Engineer: The target is a DUF2116 family Zn-ribbon domain-containing protein from Mucilaginibacter; the sequence may be one domain of it.
Target: MIRLTPEENDRKCEECGKGLHGRIDQRFCNDLCRNDYNRKKRLFEKSIEPPFIRQVINVIRRNHKILERYNDGSDNRLVSRQELIERGFSFKFFTSIYQTQKGDIYHYVFDYGWLATESGKILLVRKIEQADI
The binder is an antibody Fv, and this version is the first template.
Starting VH and VL: VH: QVQLQESGPGLVAPSQSLSITCTVSGFSLKYYKVNWVRQPPGKGLEWLGMIDYDGDTYYNSALKSRLSISKDNSKSQVFLKMNSLHTDDTARYYCAREEISKLDYWGQGTTLTVSS VL: DIVLTQSPASLSASVGETVTITCRASGNIDEVLAWYQQKQGKSPQLLVYYAEIMADGVPSRFSGSGSGTQYSLKINSLQPDDFGSYYCQHNDKNLMTFGGGTKLEIK

Modelled complex:
């Protein structure tokens, strides 16, 4: 169904595009058009990803980029928590964890990860297996 | 369970070449680095070199001209070759898995004696 | 290249004592330092990595510390099983070095 152009001062059905000749607040020519419009609107709204999904994915991508920049041929280094925060790193979002037998929890964004040490510094690590599906 | 096992010739004449194989199990060489370390009798540990996930190699600068490390991921094997042997190369040779800049699993080692 | 100097080279102590082994780096190594124990006739075993993080299965009487160029391994309440040699190790962008070792003998 193709809409060519709306005409000024002519009210049209929001579903089929036919002219409306009733009350000024009328949006549809009949109940069938109203029901069909509402059905299509509900289906479209269900098909749209909530905006936070893309936003979280972008945070994870940024986290990965930040950690990747610390890789200088070594897979590991210690950095301050404040330094990571200043670069825009978010500790809230990650893709996986790895827990050691004694209970240390490494958090990963794909193949790069971190461990908070008892001294308060952050150990940055790489574990390629954590990026495998 | 993670295991590494070295196998080598045991006794080699001076000026010849050493070839040692590290066979690994319980992990994949495409995910882990493997290092070679030797220990002369009664002496300390000496790092020889490493091969990483992608097959890039790194060597002790003092020995680099005589060393070659390679691997075959499908056979789960890492190879150490050392040329121009002399008696000072007599040692126990280890391979070890590296994760997070640490050697978390070691082979038993294999002894090389360089003697006429 | 970074050189690691361990001290003392050898040490005798009694069961129940506390001992400290040191590792000095020729330049700043940013806590990229591991400690290994090697009992006679055995392969080395990891104790500590990144100066202070304990490996799985290591008794709590072991601890590591240090920063910059100065690092230590401390063994509280020494047990008979703790005798052997101890090595520190640094990894500088895929180039490893070991300290010269410290031999710990139990009286």
């Amino acid at each position: 169904m193709i809409r060519l152009t709306p005409e000024e001062n002519d009210r049209k059905c929001e579903e089929c595009g036919k002219g409306l000749h009733g009350r000024i607040d009328q949006r549809f020519c009949n109940d069938l058009c109203r029901n069909d419009y509402n059905r299509k609107k509900r289906l479209f709204e269900k098909s749209i990803e909530p905006p936070f999904i893309r936003q979280v994915i972008n945070v994870i991508r940024r986290n990965h980029k930040i950690l990747e920049r610390y890789n200088d041929g070594s897979d590991n280094r210690l950095v301050s928590r404040q330094e990571l925060i200043e670069r825009g790193f978010s500790f809230k979002f990650f893709t996986s964890i790895y827990q050691t037998q004694k209970g240390d929890i490494y958090h990963y964004v794909f193949d790069y990860g971190w461990l908070a040490t008892e001294s308060g510094k952050i150990l940055l690590v790489r574990k390629i297996e954590q990026a495998d599906i | 369970q993670v295991q590494l096992q070295e196998s080598g010739p045991g006794l080699v004449a001076p000026s010849q070449s050493l070839s040692i194989t590290c066979t690994v199990s319980g992990f994949s060489l495409k995910y882990y680095k493997v290092n070679w370390v030797r220990q002369p009798p009664g002496k300390g540990l000496e790092w020889l070199g490493m091969i990483d996930y992608d097959g890039d190699t790194y060597y002790n600068s003092a020995l680099k001209s005589r060393l070659s490390i390679s691997k075959d991921n499908s056979k789960s094997q890492v190879f150490l070759k050392m040329n121009s042997l002399h008696t000072d190369d007599t040692a126990r040779y280890y391979c070890a898995r590296e994760e997070i800049s640490k050697l978390d699993y070691w082979g038993q080692g294999t002894t090389l004696t360089v003697s006429s | 290249d970074i050189v690691l100097t361990q001290s003392p080279a050898s040490l005798s102590a009694s069961v129940g004592e506390t001992v400290t082994i040191t590792c000095r780096a020729s330049g700043n190594i940013d806590e990229v330092l591991a400690w290994y124990q090697q009992k006679q006739g055995k392969s080395p075993q990891l104790l500590v990595y990144y100066a202070e993080i304990m490996a799985d299965g290591v008794p709590s009487r072991f601890s590591g510390s240090g920063s910059g160029t100065q690092y230590s391994l401390k063994i509280n309440s020494l047990q008979p099983d703790d005798f052997g040699s101890y090595y520190c190790q640094h990894n500088d962008k895929n180039l490893m070095t070991f300290g010269g070792g410290t031999k710990l003998e139990i009286k």
What does the site look like?

Analyst: Binder numbering runs sequentially along each chain. All structures and binding effects discussed here are a model's predictions; none has been tested in a laboratory. VH faces target D75, K127, I128, E129 and D132, a mostly charged patch. The VH CDR3 tip meets N76, Y106 and V125. VL covers L78 and L123, with K102, K121 and S119 around them.

Engineer: Step 1 combines VH Y31N and K33I in CDR1, VH Y53H in CDR2 and VL M54E in CDR2. How does it do?

Analyst: It is predicted to be strongly damaging, so the template stays. Y31 packs on target I128, E129 and D132 and hydrogen-bonds to D132, Y53 does similar work at D75 and I128, and K33 forms a salt bridge with D75. The variant has no reliable modelled placement, so its new contacts are unknown. A likely factor is K33I, since isoleucine has no charge to offer D75, but the four swaps aren't separated.

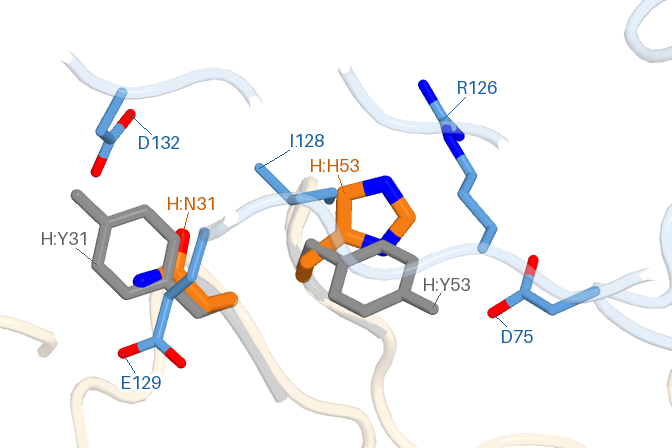
VH Y31N and Y53H near target D75, R126, I128, E129 and D132, with the old side chains gray, the new ones orange and the target's residues blue. Each close-up shows one of several predicted models, with close polar atoms joined by dashes; the text follows the consensus of the predictions, so the two can differ.

Engineer: Step 2 returns to that template with VH Y31H, VH I100L and S101V in CDR3, and VL A55V in CDR2. Better or worse?

Analyst: Far inferior by the score; the template is kept. I100 packs on target N76, Y106 and V125, while S101 hydrogen-bonds to N76. A55 only grazes K102. The model can't place this variant with confidence either. S101V may contribute, because valine's side chain can't replace serine's hydrogen bond, though the blame is shared among four swaps.

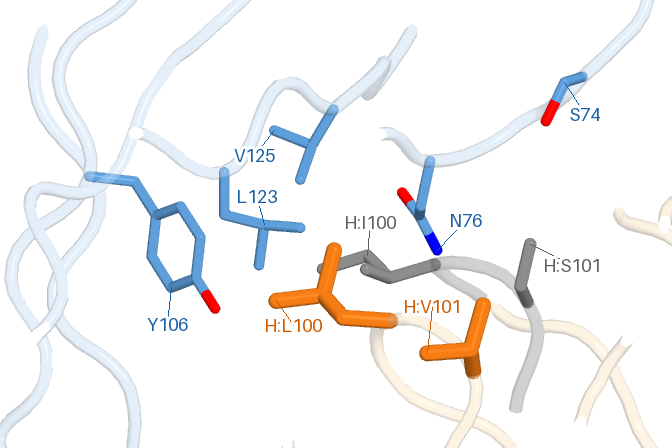
VH I100L and S101V near target S74, N76, Y106, L123 and V125.

Engineer: Step 3 puts larger side chains on the CDR3 tip, VH I100W and S101L, alongside VL E52Y and D56E in CDR2. What happens?

Analyst: Binding is predicted to diminish sharply, and the template doesn't move. On the VL side, E52 hydrogen-bonds to target S119, and the D56 side chain reaches the backbone of Q101 and K102. No dependable pose shows what replaces these contacts. Tryptophan is much bigger than isoleucine, so crowding at position 100 is a plausible cause, but not an isolated one.

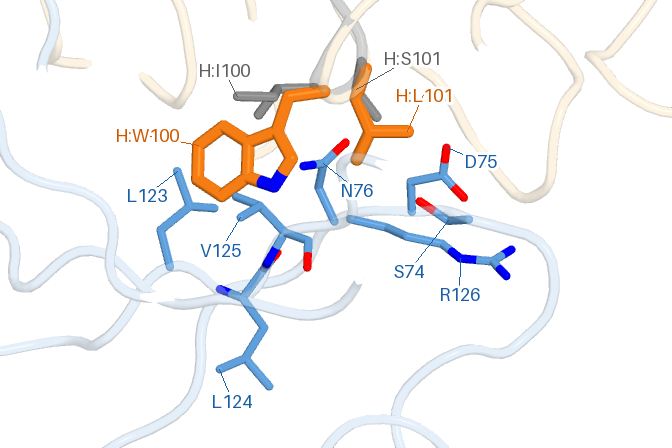
VH I100W and S101L near target S74, D75, N76, L123, L124, V125 and R126.

Engineer: Step 4 changes only VL: A55G in CDR2 and L95I in CDR3. Any effect?

Analyst: This pair is expected to be a far stronger binder, and both swaps carry forward into the template. Yet G55 still only grazes target K102, and position 95 touches nothing steadily before or after. The modelled changes lie elsewhere: VH I100 now also packs on L123, and VL Y50 gains a hydrogen bond to N76, while VH Y32 loses its packing on E129. The contacts don't explain so large a gain, nor which swap matters.

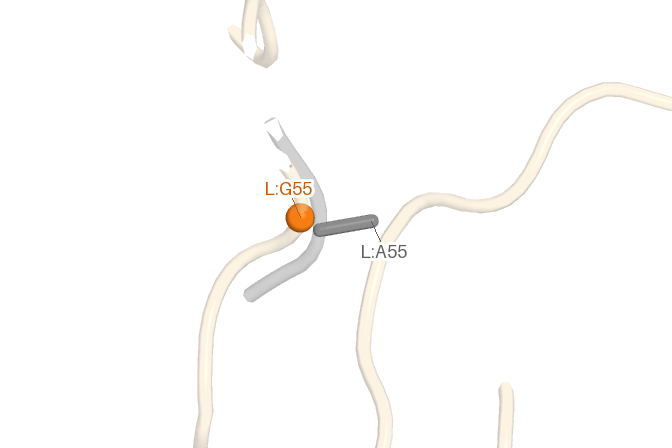
VL A55G, with no target residue close enough to be drawn.

Engineer: From the new template, step 5 takes VH E99G, I100V and S101N in CDR3, plus VL M54L in CDR2. Does it hold up?

Analyst: No, it is predicted to be badly damaging, and the template stands. E99 forms a salt bridge with target K127, and VL M54 now packs on K102. With no trustworthy pose, the replacements' contacts can't be read. Glycine has no side chain to carry a charge to K127, which probably hurts. I100V and S101N are milder changes, but can't be cleared.

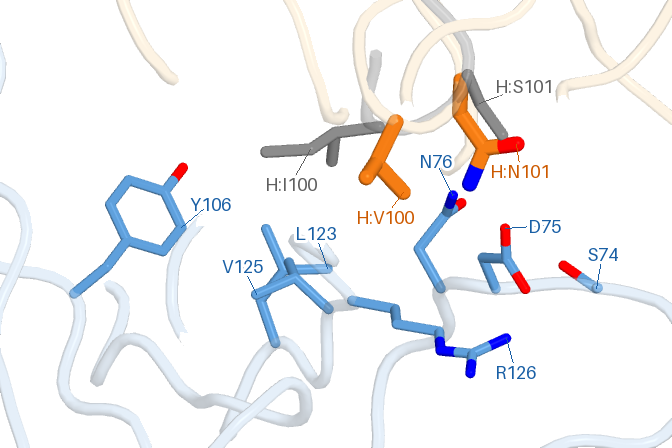
VH I100V and S101N near target S74, D75, N76, Y106, L123, V125 and R126.

Engineer: Step 6 joins VH I100P with three VL swaps: D30N in CDR1, M54L in CDR2 and N91H in CDR3. Where does that land?

Analyst: Well below the template by the score, so nothing is carried over. D30 lies at the edge of target L78 and N91 has no steady contact, which leaves I100 and M54 as the residues with real work to lose. The modelled complex is again uncertain. Proline offers less greasy surface than isoleucine to Y106, L123 and V125, a possible reason for the drop.

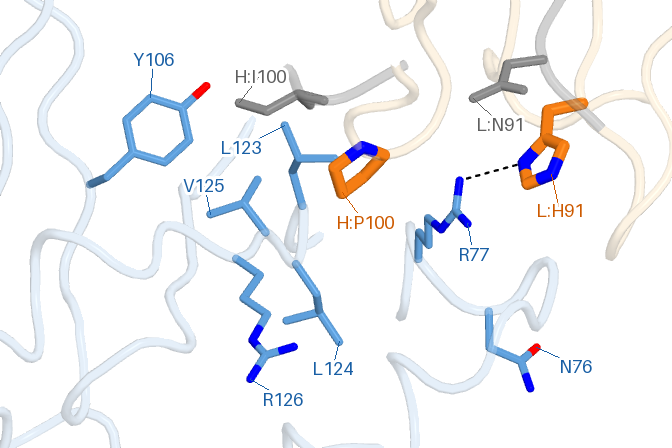
VH I100P and VL N91H near target N76, R77, Y106, L123, L124, V125 and R126.

Engineer: Step 7 stays within VL CDR2, with I53L and D56F. Is this loop forgiving?

Analyst: Not to this pair, which is expected to be a much weaker binder; the template remains. I53 makes only slight contact with target K102, D104, L115, T117 and L123. D56 does more, hydrogen-bonding through its side chain to the backbone of Q101 and K102. Phenylalanine can't make those bonds with its side chain, so D56F is the likelier culprit, though the unsettled pose leaves that unproven.

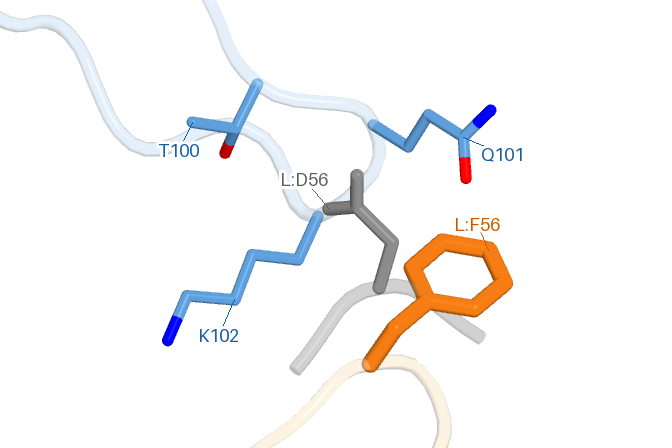
VL D56F near target T100, Q101 and K102.

Engineer: Step 8 has VH Y53N with VL I53M and M54D in CDR2 and VL K93N in CDR3. What does the model make of it?

Analyst: It foresees a severe loss of binding, and the template is unchanged. VL K93 forms a salt bridge with target D72, and VH Y53 hydrogen-bonds to D75 and packs on it and I128. Asparagine is neutral, so K93N would give up the attraction to D72. M54D puts an acid near K102, which might have helped on charge alone, but the combination gives no clear pose in which to check.

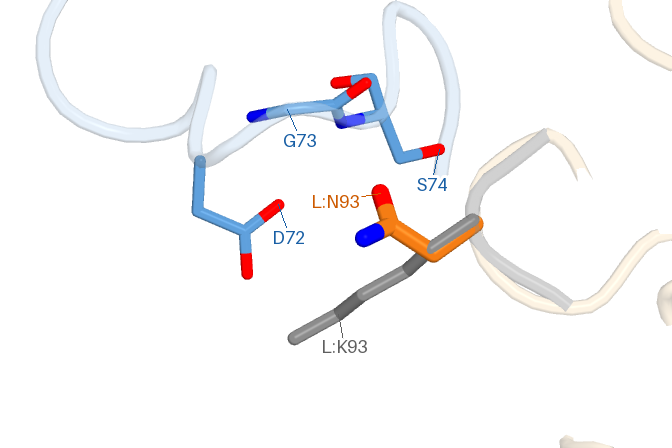
VL K93N near target D72, G73 and S74.

Engineer: Step 9 is VH I100F and S101P in CDR3, with VL E31D in CDR1 and M54L in CDR2. Gain or loss?

Analyst: A large predicted loss; the template is retained. VL E31 packs on target L78 and forms a salt bridge with K121. Aspartate keeps the charge but is shorter, so its reach may suffer. At the VH tip, a bulkier ring and a proline replace the residues meeting N76, Y106, L123 and V125. The model finds no firm placement, and the four effects can't be told apart.

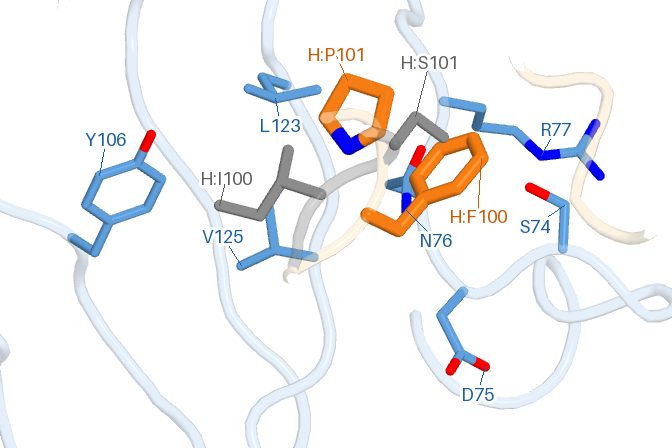
VH I100F and S101P near target S74, D75, N76, R77, Y106, L123 and V125.

Engineer: Step 10 tries VL Y49I in the framework and M54W in CDR2. Can the site take them?

Analyst: Apparently not: the pair is far inferior by the score, and the template holds. Y49 hydrogen-bonds to target Y106, something isoleucine's side chain can't do, and that may account for part of the drop. M54W swaps a flexible side chain on K102 for a large aromatic one. Neither swap is seen alone, and the pose is too doubtful to show new contacts.

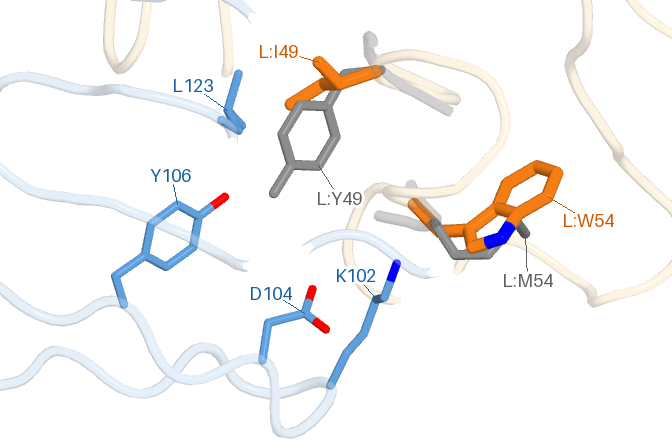
VL M54W and Y49I near target K102, D104, Y106 and L123.

Engineer: Step 11 brings VH D54N and D56N in CDR2, with VL D30E in CDR1 and N91A in CDR3. Does anything change?

Analyst: It is predicted to be advantageous, by a clear margin, and all four swaps join the template. None sits at a working contact: E30 still only grazes target L78, and the other three positions touch nothing steadily. Elsewhere, VL E52 gains a hydrogen bond to the backbone of S119 and K93 packs on S74, but K93 loses its salt bridge with D72 and N94 its hydrogen bond to the backbone of G73. That mixed exchange doesn't explain the improvement.

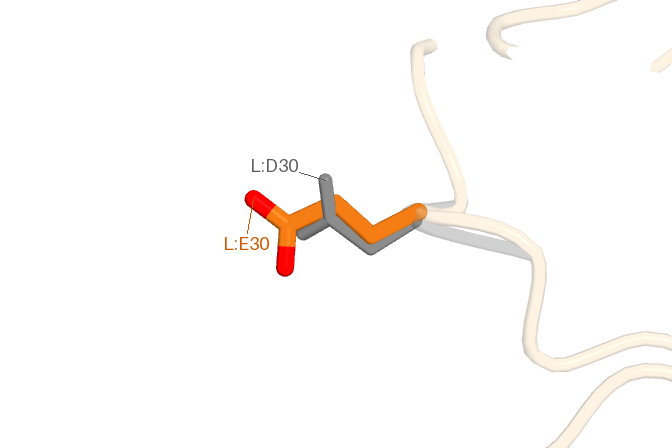
VL D30E, with no target residue close enough to be drawn.

Engineer: On that template, step 12 changes four VH residues: Y32I and K33L in CDR1, Y53W in CDR2 and E99K in CDR3. How does it fare?

Analyst: Very poorly; it is predicted to be highly damaging, and the template stays. Y32 hydrogen-bonds to target K127 and E129, K33 pairs with D75, and E99 pairs with K127. E99K sets a positive charge against a positive charge, so repulsion is a reasonable suspect. The other three swaps also strike contact residues, and no confident complex emerges to rank them.

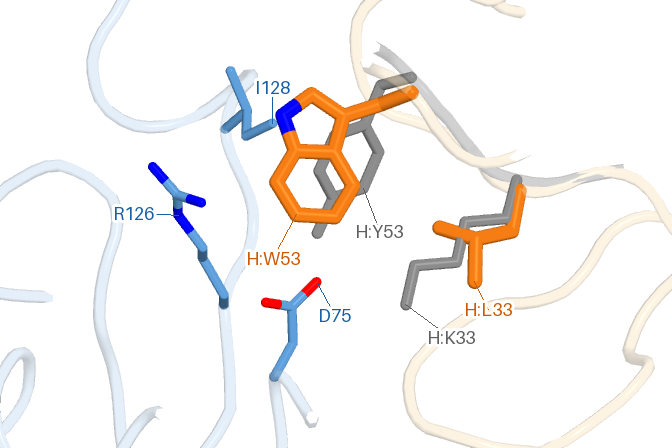
VH Y53W and K33L near target D75, R126 and I128.

Engineer: Step 13 mixes VH Y32N and N54G with VL E52D in CDR2 and N94G in CDR3. What is the verdict?

Analyst: A much weaker binder is expected, and the template is kept. VL E52 hydrogen-bonds to target S119, including its backbone. Aspartate has the same charge but is shorter, so it may not reach as well. Y32N also removes an aromatic ring facing K127 and E129. N54 has no steady contact and N94 only brushes G73, so they look less central, though the model's pose is too vague to confirm it.

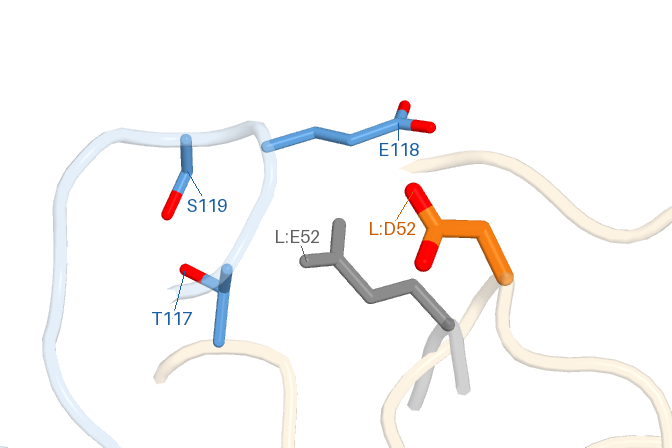
VL E52D near target T117, E118 and S119.

Engineer: Step 14 sets VH Y32P and Y53H beside VL M54Q in CDR2 and K93A in CDR3. Does the template change?

Analyst: No; binding is predicted to diminish heavily. K93's side chain now hydrogen-bonds to the backbone of target D72 and packs on S74, and alanine is too small and nonpolar to do the same. Y32P likewise removes a polar group that faces K127 and E129. Any of the four could contribute, and the variant's own contacts remain unresolved.

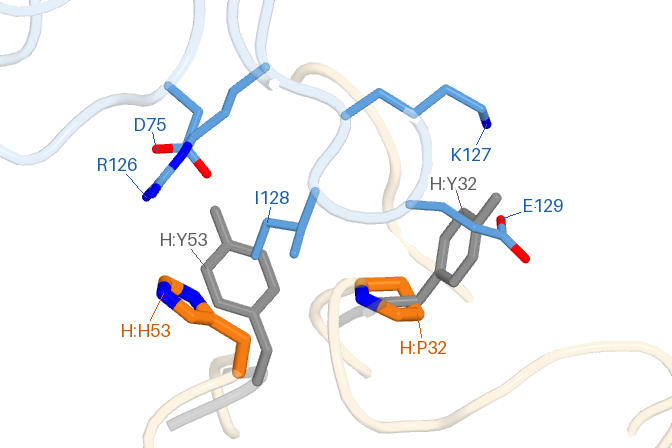
VH Y53H and Y32P near target D75, R126, K127, I128 and E129.

Engineer: Step 15 narrows to two neighbors in VH CDR3, I100P and S101N. Is that easier to read?

Analyst: Somewhat: the pair is far inferior by the score, and the template is untouched. With VL unaltered, the predicted loss comes from this tip, where I100 packs on target N76, Y106, L123 and V125 and S101 hydrogen-bonds to N76. Asparagine is polar but larger than serine, so polarity alone may not suffice there. The share of each swap stays open.

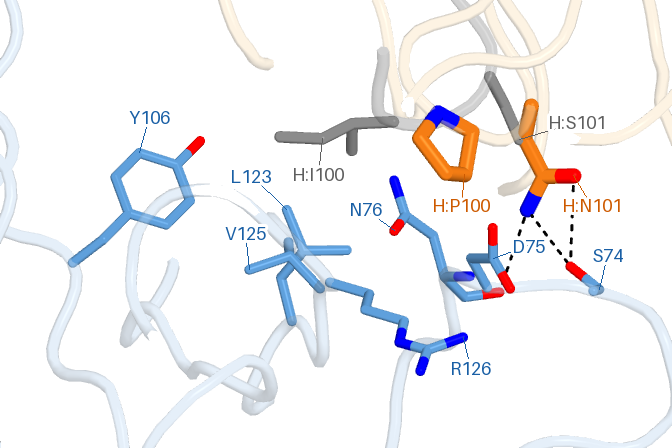
VH I100P and S101N near target S74, D75, N76, Y106, L123, V125 and R126.

Engineer: Step 16 keeps VH I100P but pairs it with VL E30N in CDR1. What now?

Analyst: Again the prediction is strongly damaging, and the template carries on. E30 only skims target L78, whereas I100 sits among N76, Y106, L123 and V125. The loss of isoleucine's greasy bulk is therefore the likelier cause, although I100P is still not tested by itself and the model gives no settled pose.

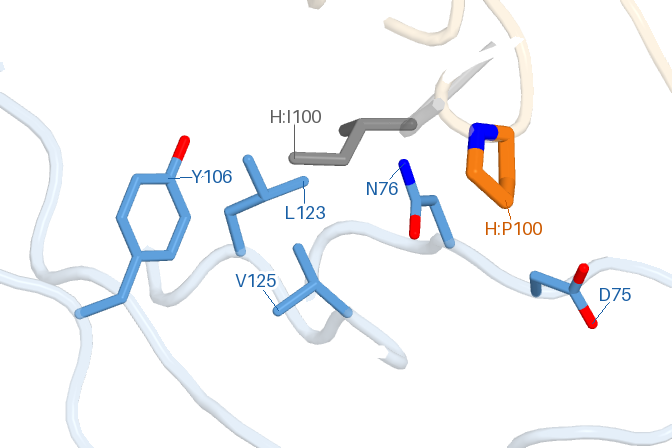
VH I100P near target D75, N76, Y106, L123 and V125.

Engineer: Step 17 has VH Y31H and I100L with VL Y50K in CDR2 and N94D in CDR3. Does it beat the template?

Analyst: It falls far short by the score, so the template stands. VL Y50 packs on target N76, R77, L78 and L123 and hydrogen-bonds to N76 and to the backbone of N76 and R77. Lysine loses the aromatic ring and brings a positive charge close to R77, a likely penalty. Y31H and I100L also alter contact residues, so the loss can't be pinned on Y50K.

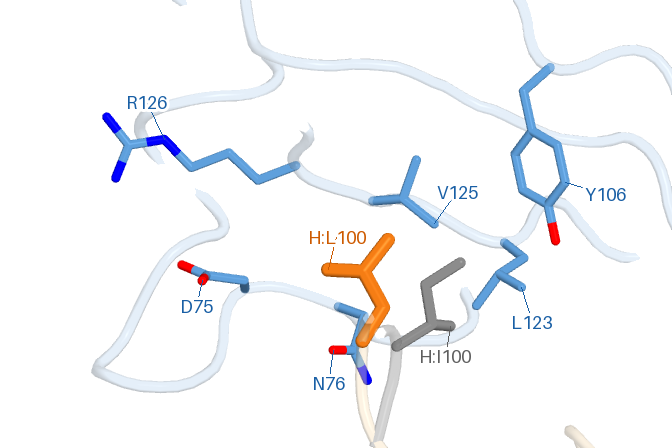
VH I100L near target D75, N76, Y106, L123, V125 and R126.

Engineer: Which design is the overall best?

Analyst: The template from step 11, predicted to be far superior to the start. It carries VH D54N and D56N, and VL D30E, N91A, A55G and L95I.
Final VH and VL: VH: QVQLQESGPGLVAPSQSLSITCTVSGFSLKYYKVNWVRQPPGKGLEWLGMIDYNGNTYYNSALKSRLSISKDNSKSQVFLKMNSLHTDDTARYYCAREEISKLDYWGQGTTLTVSS VL: DIVLTQSPASLSASVGETVTITCRASGNIEEVLAWYQQKQGKSPQLLVYYAEIMGDGVPSRFSGSGSGTQYSLKINSLQPDDFGSYYCQHADKNIMTFGGGTKLEIK

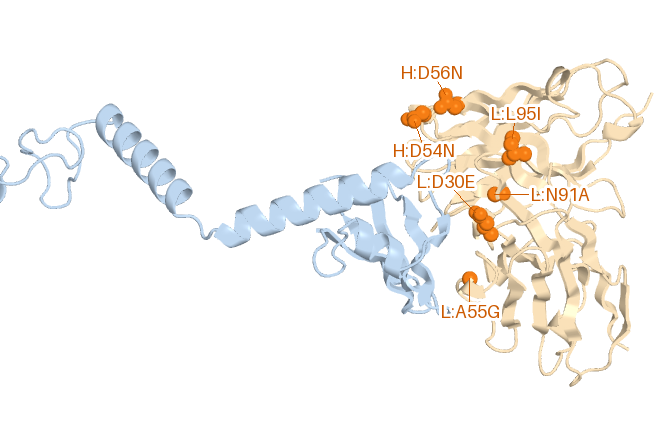
The whole final complex, with the target pale blue, the binder pale orange and the side chains that differ from the start as orange spheres.

Engineer: So what does this target want from a binder?

Analyst: The predictions favor keeping the contact residues and making changes around them. In VH, that means tyrosines at 31, 32 and 53 facing target D75 and the K127 to D132 stretch, a positive charge at K33 for D75, and a negative one at E99 for K127. At the tip, I100 fills a greasy spot by Y106, L123 and V125; leucine, valine, phenylalanine, tryptophan and proline all appear only in losing combinations. S101 suits a small polar side chain beside N76.

In VL, the predictions favor E31 for K121, tyrosines at 49 and 50, acids at E52 and D56 with their present lengths, and K93 by D72 and S74. M54 on K102 has no successful replacement, but every attempt came with other swaps.

Avoid reversing charges, trimming the tyrosines or reshaping the VH CDR3 tip. Both predicted gains come from swaps at positions with little or no target contact, for reasons the contacts leave open. Because every step combines swaps, these are leanings about positions, not proof for any single residue.